# Designing a minibinder against a bacterial acetyltransferase

The target is [ribosomal protein bS18]-alanine N-acetyltransferase from Bacillota.

Target sequence: MRFERLEYKHLSQMAEIEREAFDMPWTENMFIPEVENPSAYYIVGVRGEEVVCYGGFHSVLDEAHVTNIAVKSTDRGKGIGKFLMSELISRAKLKGASVMMLEVRDGNVPAIKLYEGFGFRVVGVRKKYYNNLHDALIMTLDLNEDANGGV

Starting binder: MVKRKEYRSKKTGKIIYSNYPGSDEEIEEALEALEELGIDVDDYDIVNMFFNGDRVIVVLTKGKKVKVVKL

Backbone model:
């Protein structure tokens, strides 16, 4: 599997993964502006011509707002999500962001545990955010805390 | 993941991308506020709005040029 920057050729397969992965999937049309948007950063994992995973964020002021992180269902449980988040964090730091933030369904225990492992903390809740049924946790990571060294 | 909405402005037909999707009325109010600030959204290729309950942030993009407006 190789990683490449977001291109128009990825979008139909990303939209398929979205429909499999999320309650409120982005459509292909919603991804189109991301390709040319200088405030957006995405990485896409491919195997041949198959899209396997992707993740991205928007730079907004001094903040990195994660949009989506997704792994095709057949490739989950292999540490790919951890790799994607690590790459997004590294890139946000290089771009000078002071904080990274995301929304996650409060029942998505695997994702929440992954984000907590990077040091994300819950700072809020958006009630009934997904389909007027499921809450979203708002989690943030302080990107300026380098003093602890090491992981 | 963040929710996204694609909204077509009633006045101009411009496509607005809204994250944590503001209501149609909130999006139109933000467009009016930009106009009052002298910002013409038709000068830009991408208009993305971020609604977080406290404020609205607008990111306007043309090529490499990025303008950020806090409303």
């Amino acid at each position: 599997m190789r990683f490449e920057r977001l291109e128009y050729k990825h979008l139909s397969q990303m939209a398929e993964i979205e429909r499999e992965a999320f309650d409120m999937p982005w459509t292909e049309n919603m991804f189109i502006p991301e390709v040319e948007n200088p405030s957006a950063y995405y990485i896409v994992g491919v195997r041949g011509e198959e899209v396997v995973c992707y993740g991205g964020f928007h730079s907004v002021l001094d903040e990195a707002h994660v949009t989506n992180i997704a792994v095709k269902s057949t490739d989950r449980g292999k540490g790919i999500g951890k790799f994607l988040m690590s790459e997004l964090i590294s890139r946000a730091k290089l771009k000078g962001a002071s904080v990274m933030m995301l929304e996650v369904r409060d029942g998505n225990v695997p994702a929440i545990k992954l984000y907590e492992g990077f040091g994300f903390r819950v700072v809020g809740v958006r009630k009934k955010y997904y389909n007027n049924l499921h809450d979203a946790l708002i989690m943030t990571l302080d990107l300026n805390e380098d003093a602890n060294g090491g992981v | 993941m963040v929710k996204r909405k694609e909204y077509r402005s009633k006045k101009t037909g411009k496509i607005i991308y809204s994250n944590y999707p503001g209501s149609d009325e909130e999006i139109e109010e933000a467009l009016e506020a930009l106009e009052e600030l002298g910002i013409d959204v038709d000068d830009y290729d991408i208009v993305n709005m971020f609604f977080n309950g406290d404020r609205v942030i607008v990111v306007l993009t043309k090529g490499k040029k990025v303008k950020v407006v806090k409303l």

All structures and binding changes here are computational predictions, not laboratory measurements.

## 1. K3V

Binder K3 lies against target M24 and Y129 and hydrogen-bonds to the latter. What happens with K3V?

The variant scores far below the starting design, which remains the running best. It cannot be placed reliably on the target, so no contacts explain the drop.

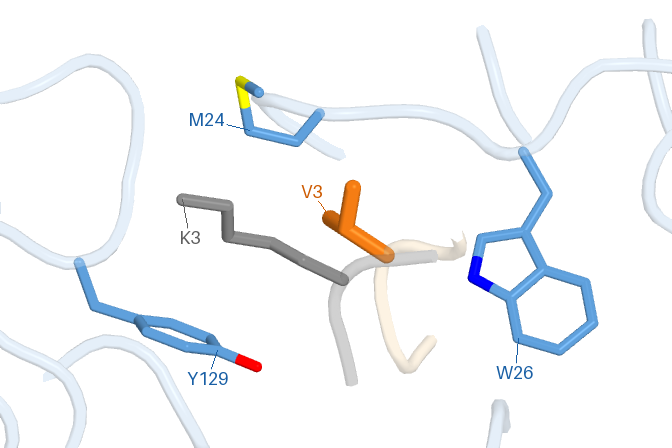
K3V laid onto the starting pose near target M24, W26 and Y129, with the old side chain gray, the new orange and target residues blue. Each close-up shows one of several predicted models, with close polar atoms joined by dashes; only those that persist from model to model count as bonds in the text.

## 2. Y20R and V59Q

Binder Y20 grazes target Y129, and binder V59 grazes target S39. How do Y20R and V59Q fare together?

The pair is expected to enhance affinity and joins the running best. R20 hydrogen-bonds to target H65 and forms a salt bridge with E103, despite the target's positive R126 nearby. Q59 hydrogen-bonds to the backbone of target S59. These polar contacts probably outweigh the losses, including binder K3's backbone bond to target Y129, but neither mutation can take sole credit.

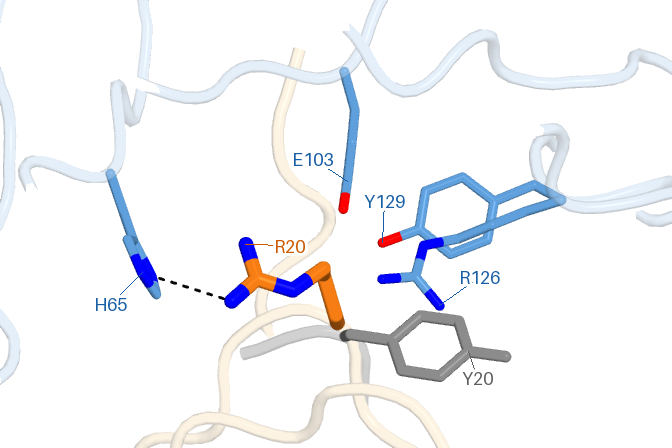
Y20R beside target H65, E103, R126 and Y129.

## 3. M1D and T61Q

Binder M1 rests on target F22, its backbone bonding to E103 and Y130, while binder T61 meets target P38. What do M1D and T61Q do?

They underperform badly in silico, leaving no dependable binding geometry. A charge beside the target's aromatic rings may be costly, though T61Q could also contribute.

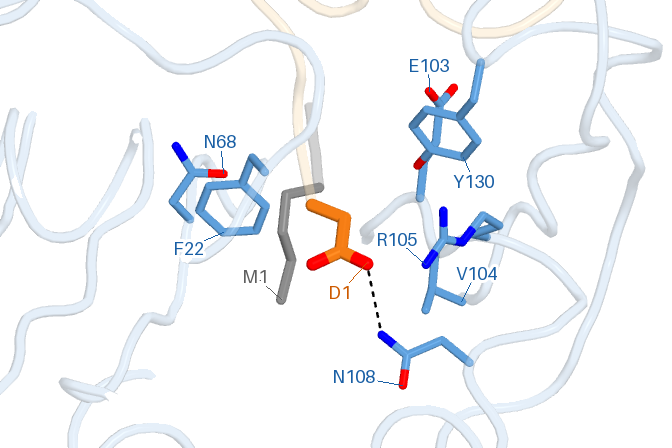
M1D near target F22, N68, E103 and Y130.

## 4. V2K

Binder V2 touches target T67, and its backbone hydrogen-bonds to target W26 and T67. How does V2K compare?

The modelled interaction gets much weaker. K2 keeps those bonds, reaches target H65 and forms a salt bridge with E103, while binder R20 loses its bonds to both. The lysine seems to compete for the arginine's partners.

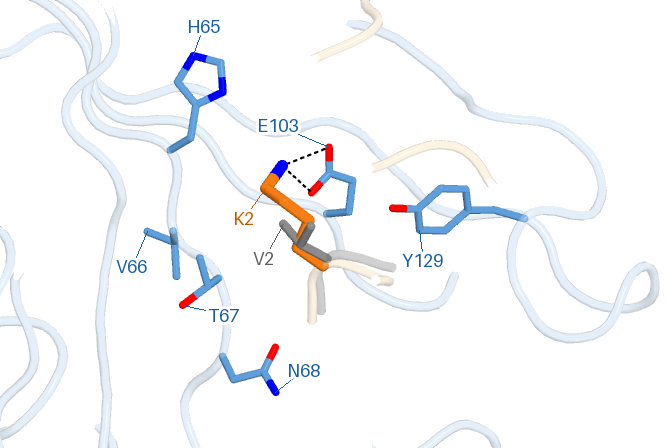
V2K near target H65, T67 and E103.

## 5. Y17V

Binder Y17, on strand 2, covers target M30 and P33. What follows from Y17V?

This variant is expected to be a far weaker binder, and its placement is uncertain. Valine may be too short to cover this nonpolar patch.

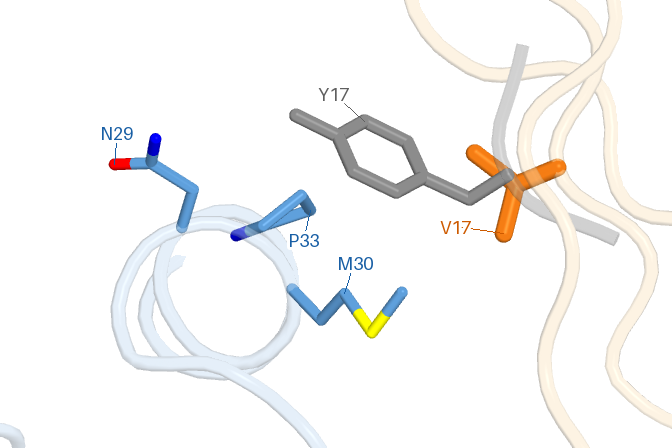
Y17V facing target N29, M30 and P33.

## 6. I46Y

On strand 3, binder I46 contacts target P33 and N37. Where does I46Y land?

It scores below the running best. Y46 retains P33 but loses N37, suggesting that the flat ring fits less well than an aliphatic chain.

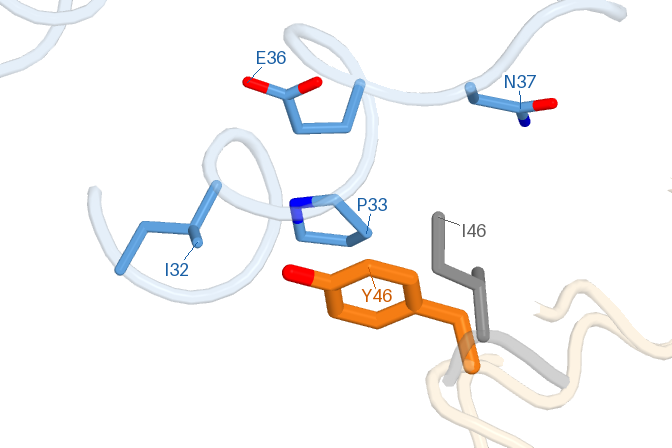
I46Y beside target P33, E36 and N37.

## 7. E6K

Binder E6, on strand 1, only brushes target T27, N29 and M30. Does the charge reversal E6K matter?

It is expected to reduce affinity sharply, and no reliable complex emerges. Such faint original contacts do not explain the loss.

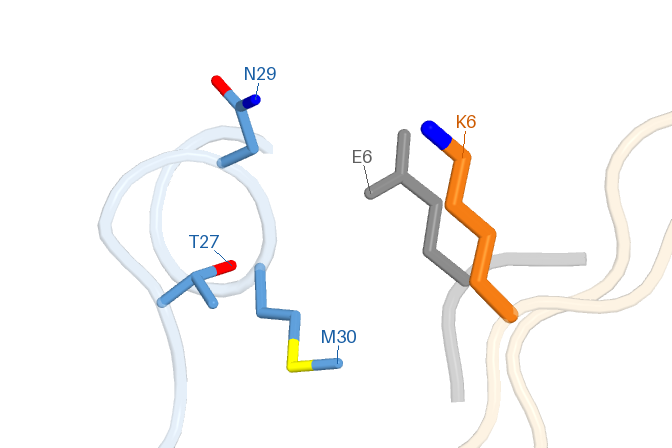
E6K near target T27, N29 and M30.

## 8. K3V

In the running best, binder K3 touches target M24, Y129 and Y130 and hydrogen-bonds to Y129's backbone. What does K3V do here?

This time it outperforms the running best in silico and is kept. V3 holds the same neighbors and restores the backbone bond to Y129. Binder M1 also gains contact with target Y130, and binder V2 with target W26. Only Y20R and V59Q separate this variant from the first, so valine's value appears to depend on that background.

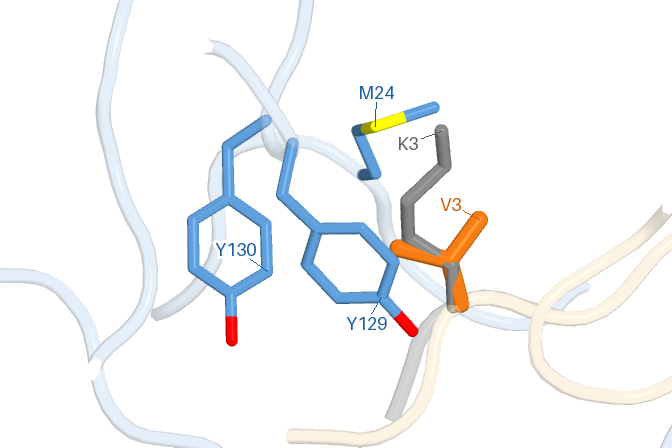
K3V among target M24, Y129 and Y130.

## 9. I46L

Binder I46 still sits against target P33 and N37. What if I46L moves its branch point?

Predicted affinity is essentially unchanged, and isoleucine stays. Leucine keeps both contacts, which may be enough here, although binder V2 loses its packing with target W26, and binder R4 its hydrogen bond to target M30.

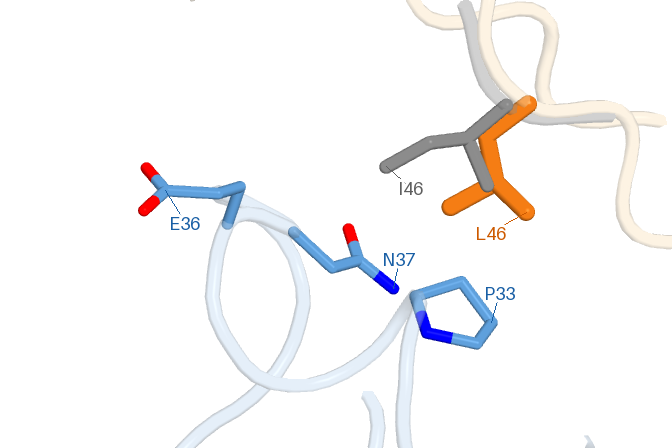
I46L beside target P33, E36 and N37.

## 10. K5R

Binder K5, on strand 1, scarcely reaches target M30. Does K5R, which preserves the charge, make a difference?

The modelled interaction gets weaker. R5 is just as peripheral, but binder M1 loses its packing against target Y130, so the cost may be indirect.

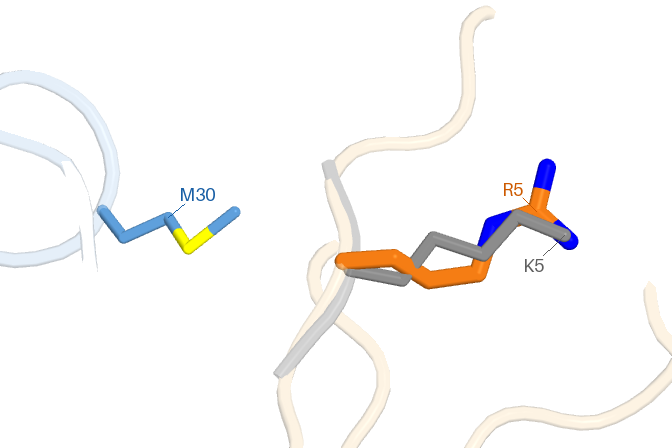
K5R near target M30.

## 11. M1I and K70F

Binder M1 nestles among target F22, M24, N68 and Y130, and binder K70, on strand 5, touches target L61. What comes of M1I with K70F?

The variant scores far below the running best. I1 keeps its backbone bonds but no longer packs against M24 or Y130. F70 still meets L61, while binder I57 loses it. Isoleucine's shorter reach is a plausible cause, but either mutation could be responsible.

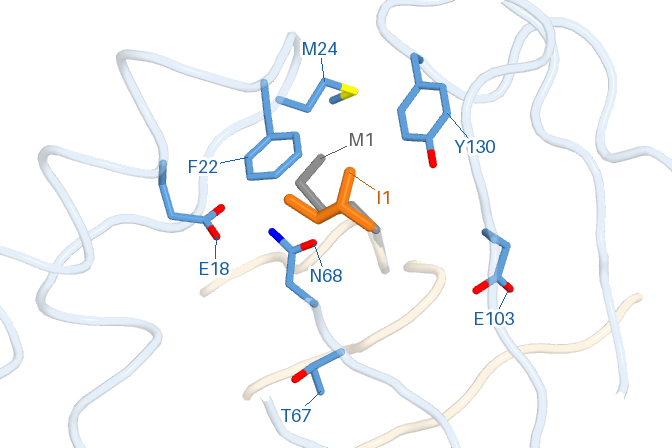
M1I among target F22, M24, N68 and Y130.

## 12. I57L

Binder I57, on strand 4, spans target V60 and L61. How does I57L perform?

A much weaker binder is expected. L57 keeps only L61, which binder K70 now misses. Since these side chains are isomers, shape probably matters here.

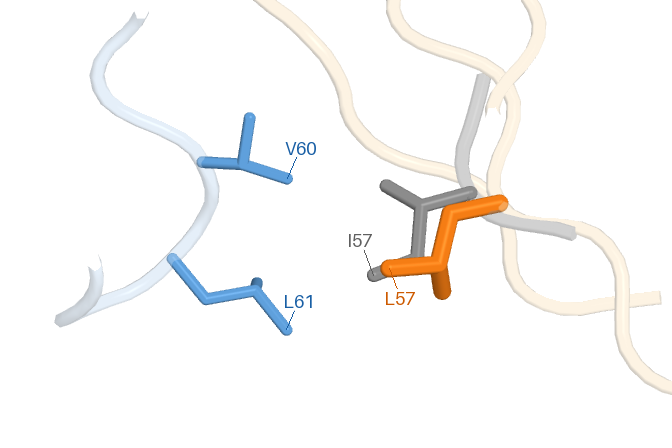
I57L facing target V60 and L61.

## 13. E6S and R20E

Binder E6 skims target N29 and M30, while binder R20 engages target H65, E103 and R126. What do E6S and R20E bring?

They underperform severely in silico, with no trustworthy arrangement of the complex. Repulsion between E20 and target E103 is plausible, but cannot be separated from the effect of E6S.

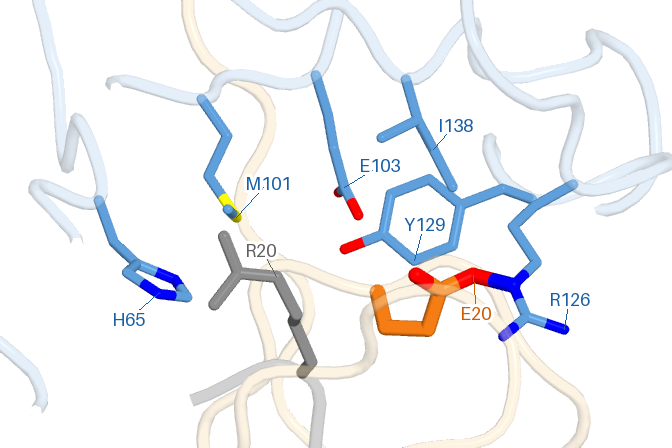
R20E near target H65, E103 and R126.

## 14. N19V

Binder N19, on strand 2, hydrogen-bonds to target H58. What is the effect of N19V?

The modelled interaction becomes far weaker. Valine's side chain cannot form that bond and hardly reaches H58. Binder M1 also loses target N68, and binder Y17 loses target M30, so the damage may extend beyond the bond itself.

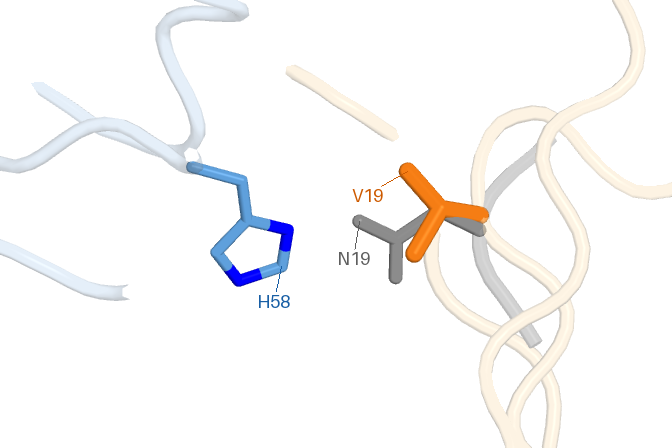
N19V beside target H58.

## 15. R20W and F50M

Binder R20 bonds to target H65 and E103, and binder F50, on strand 3, lies over target H58 and V60. How do R20W and F50M compare?

Together they are expected to reduce affinity. W20 packs broadly and hydrogen-bonds to E103, but lacks the salt bridge and the H65 bond. M50 keeps only V60. Either loss could account for the result.

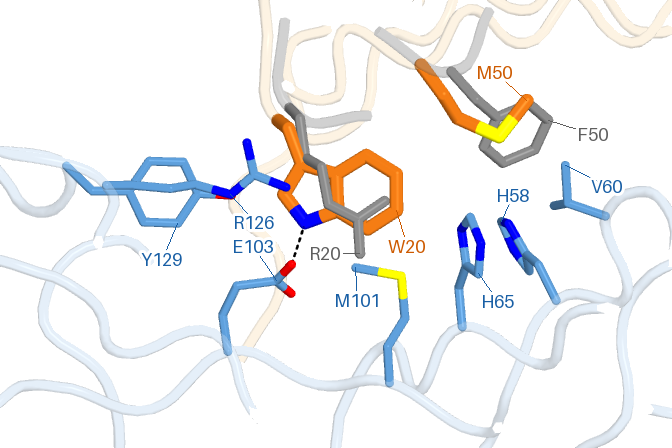
R20W and F50M with target H58, V60, H65 and E103.

## 16. F50Y

Binder F50 presents its ring to target H58 and V60. What if F50Y adds a hydroxyl?

The variant underperforms in silico. Y50 gains a hydrogen bond to H58, but binder N19 loses its own, and binder Y17 and I57 each shed some packing. The new bond apparently does not repay those changes.

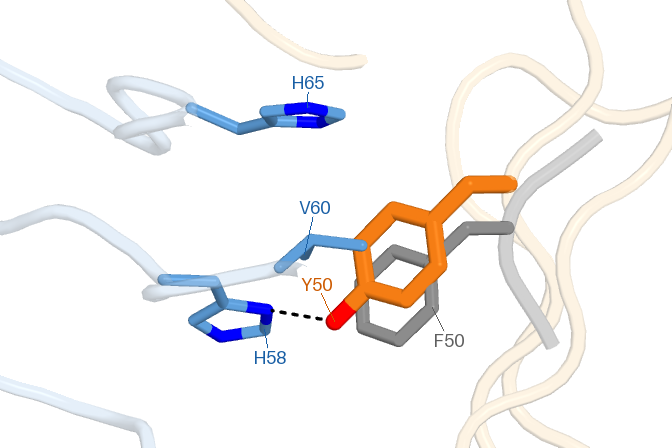
F50Y near target H58, V60 and H65.

## 17. V2K and T61W

Binder V2 leans on target W26 and T67, and binder T61, on strand 4, on target P38. What happens when V2K accompanies T61W?

The pair scores far below the running best. W61 extends to target P33 and N37. K2 again pairs with target E103 while binder R20 loses its bond to target H65. That echo of variant 4 points to the lysine, leaving tryptophan's own effect unknown.

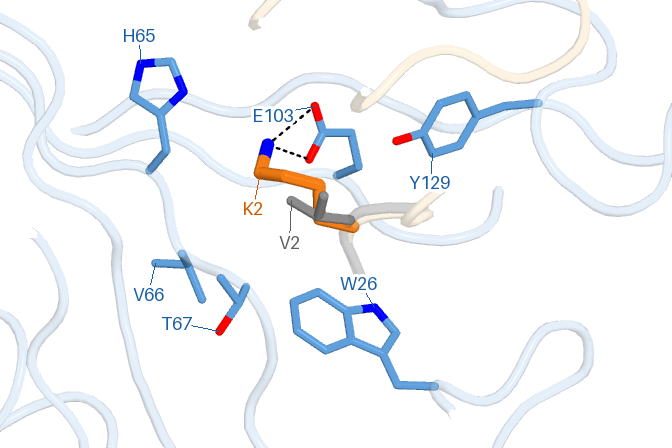
V2K among target W26, H65, T67 and E103.

## 18. I57F

Binder I57 contacts target V60 and L61. How does the aromatic mutation I57F fare?

A large drop in affinity is predicted. F57 touches both residues, yet binder K70 again loses L61. Despite new contacts elsewhere, replacing isoleucine seems to disturb this shared packing.

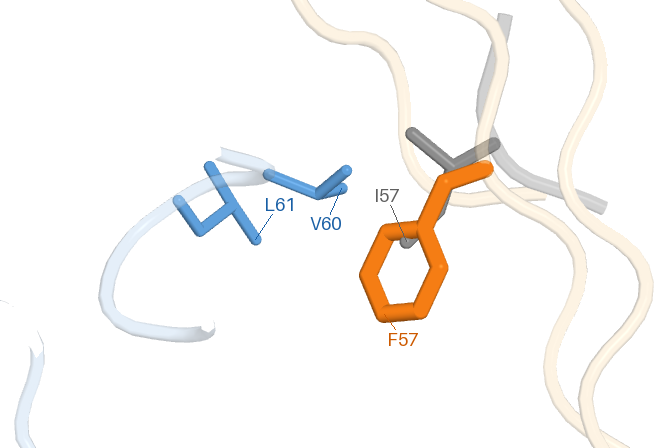
I57F facing target V60 and L61.

## 19. V2M

Binder V2 meets target W26 and T67 through both packing and backbone bonds. What does V2M change?

The variant is expected to be a stronger binder and becomes the running best. M2 keeps the backbone bonds and trades packing on W26 for target H65. Binder R20 retains its partners and adds target Y129, although binder N19's bond to target H58 and binder Y17's contact with target M30 disappear. Methionine plausibly offers lysine's reach without its competing charge.

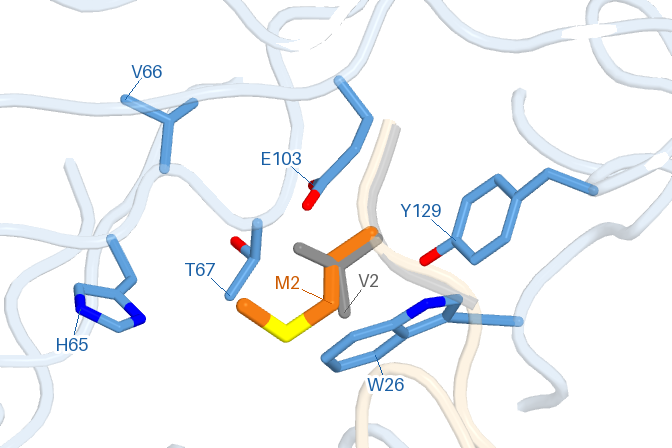
V2M among target W26, H65, T67 and E103.

## What this target wants

The overall best is variant 19, which carries V2M, K3V, Y20R and V59Q and scores far above the start.

Final binder: MMVRKEYRSKKTGKIIYSNRPGSDEEIEEALEALEELGIDVDDYDIVNMFFNGDRVIVQLTKGKKVKVVKL

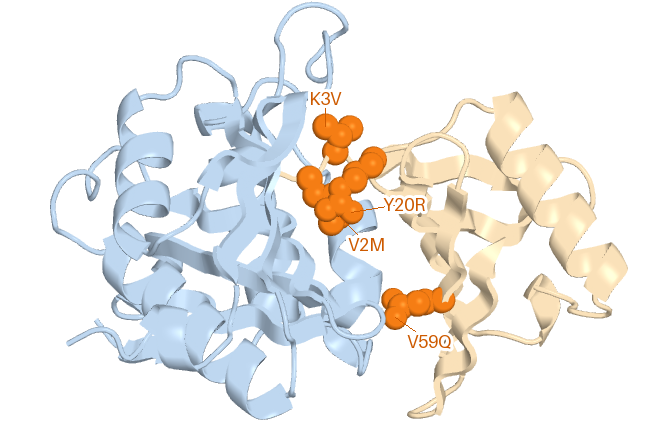
The final complex, with the target pale blue, the binder pale orange and side chains that differ from the start as orange spheres.

The predictions favor a nonpolar binder N-terminus whose backbone hydrogen-bonds to target W26, T67, E103, Y129 and Y130. Methionine suits positions 1 and 2, and valine suits position 3 once R20 and Q59 are present.

The favored polar contacts pair binder R20 with target H65 and E103, binder Q59 with the backbone of target S59, and the unchanged binder R4 with target E34. Along the binder's sheet, shape appears to count: aromatic Y17 and isoleucine or leucine at 46 against target P33, phenylalanine at 50 against target H58 and V60, and isoleucine at 57 against target V60 and L61.

The predictions disfavor lysine at binder positions 2 and 6, arginine at 5, valine at 17 and 19, tyrosine at 46 and 50, and leucine or phenylalanine at 57. They also suggest weighing any new salt bridge or hydrogen bond against the contacts it displaces.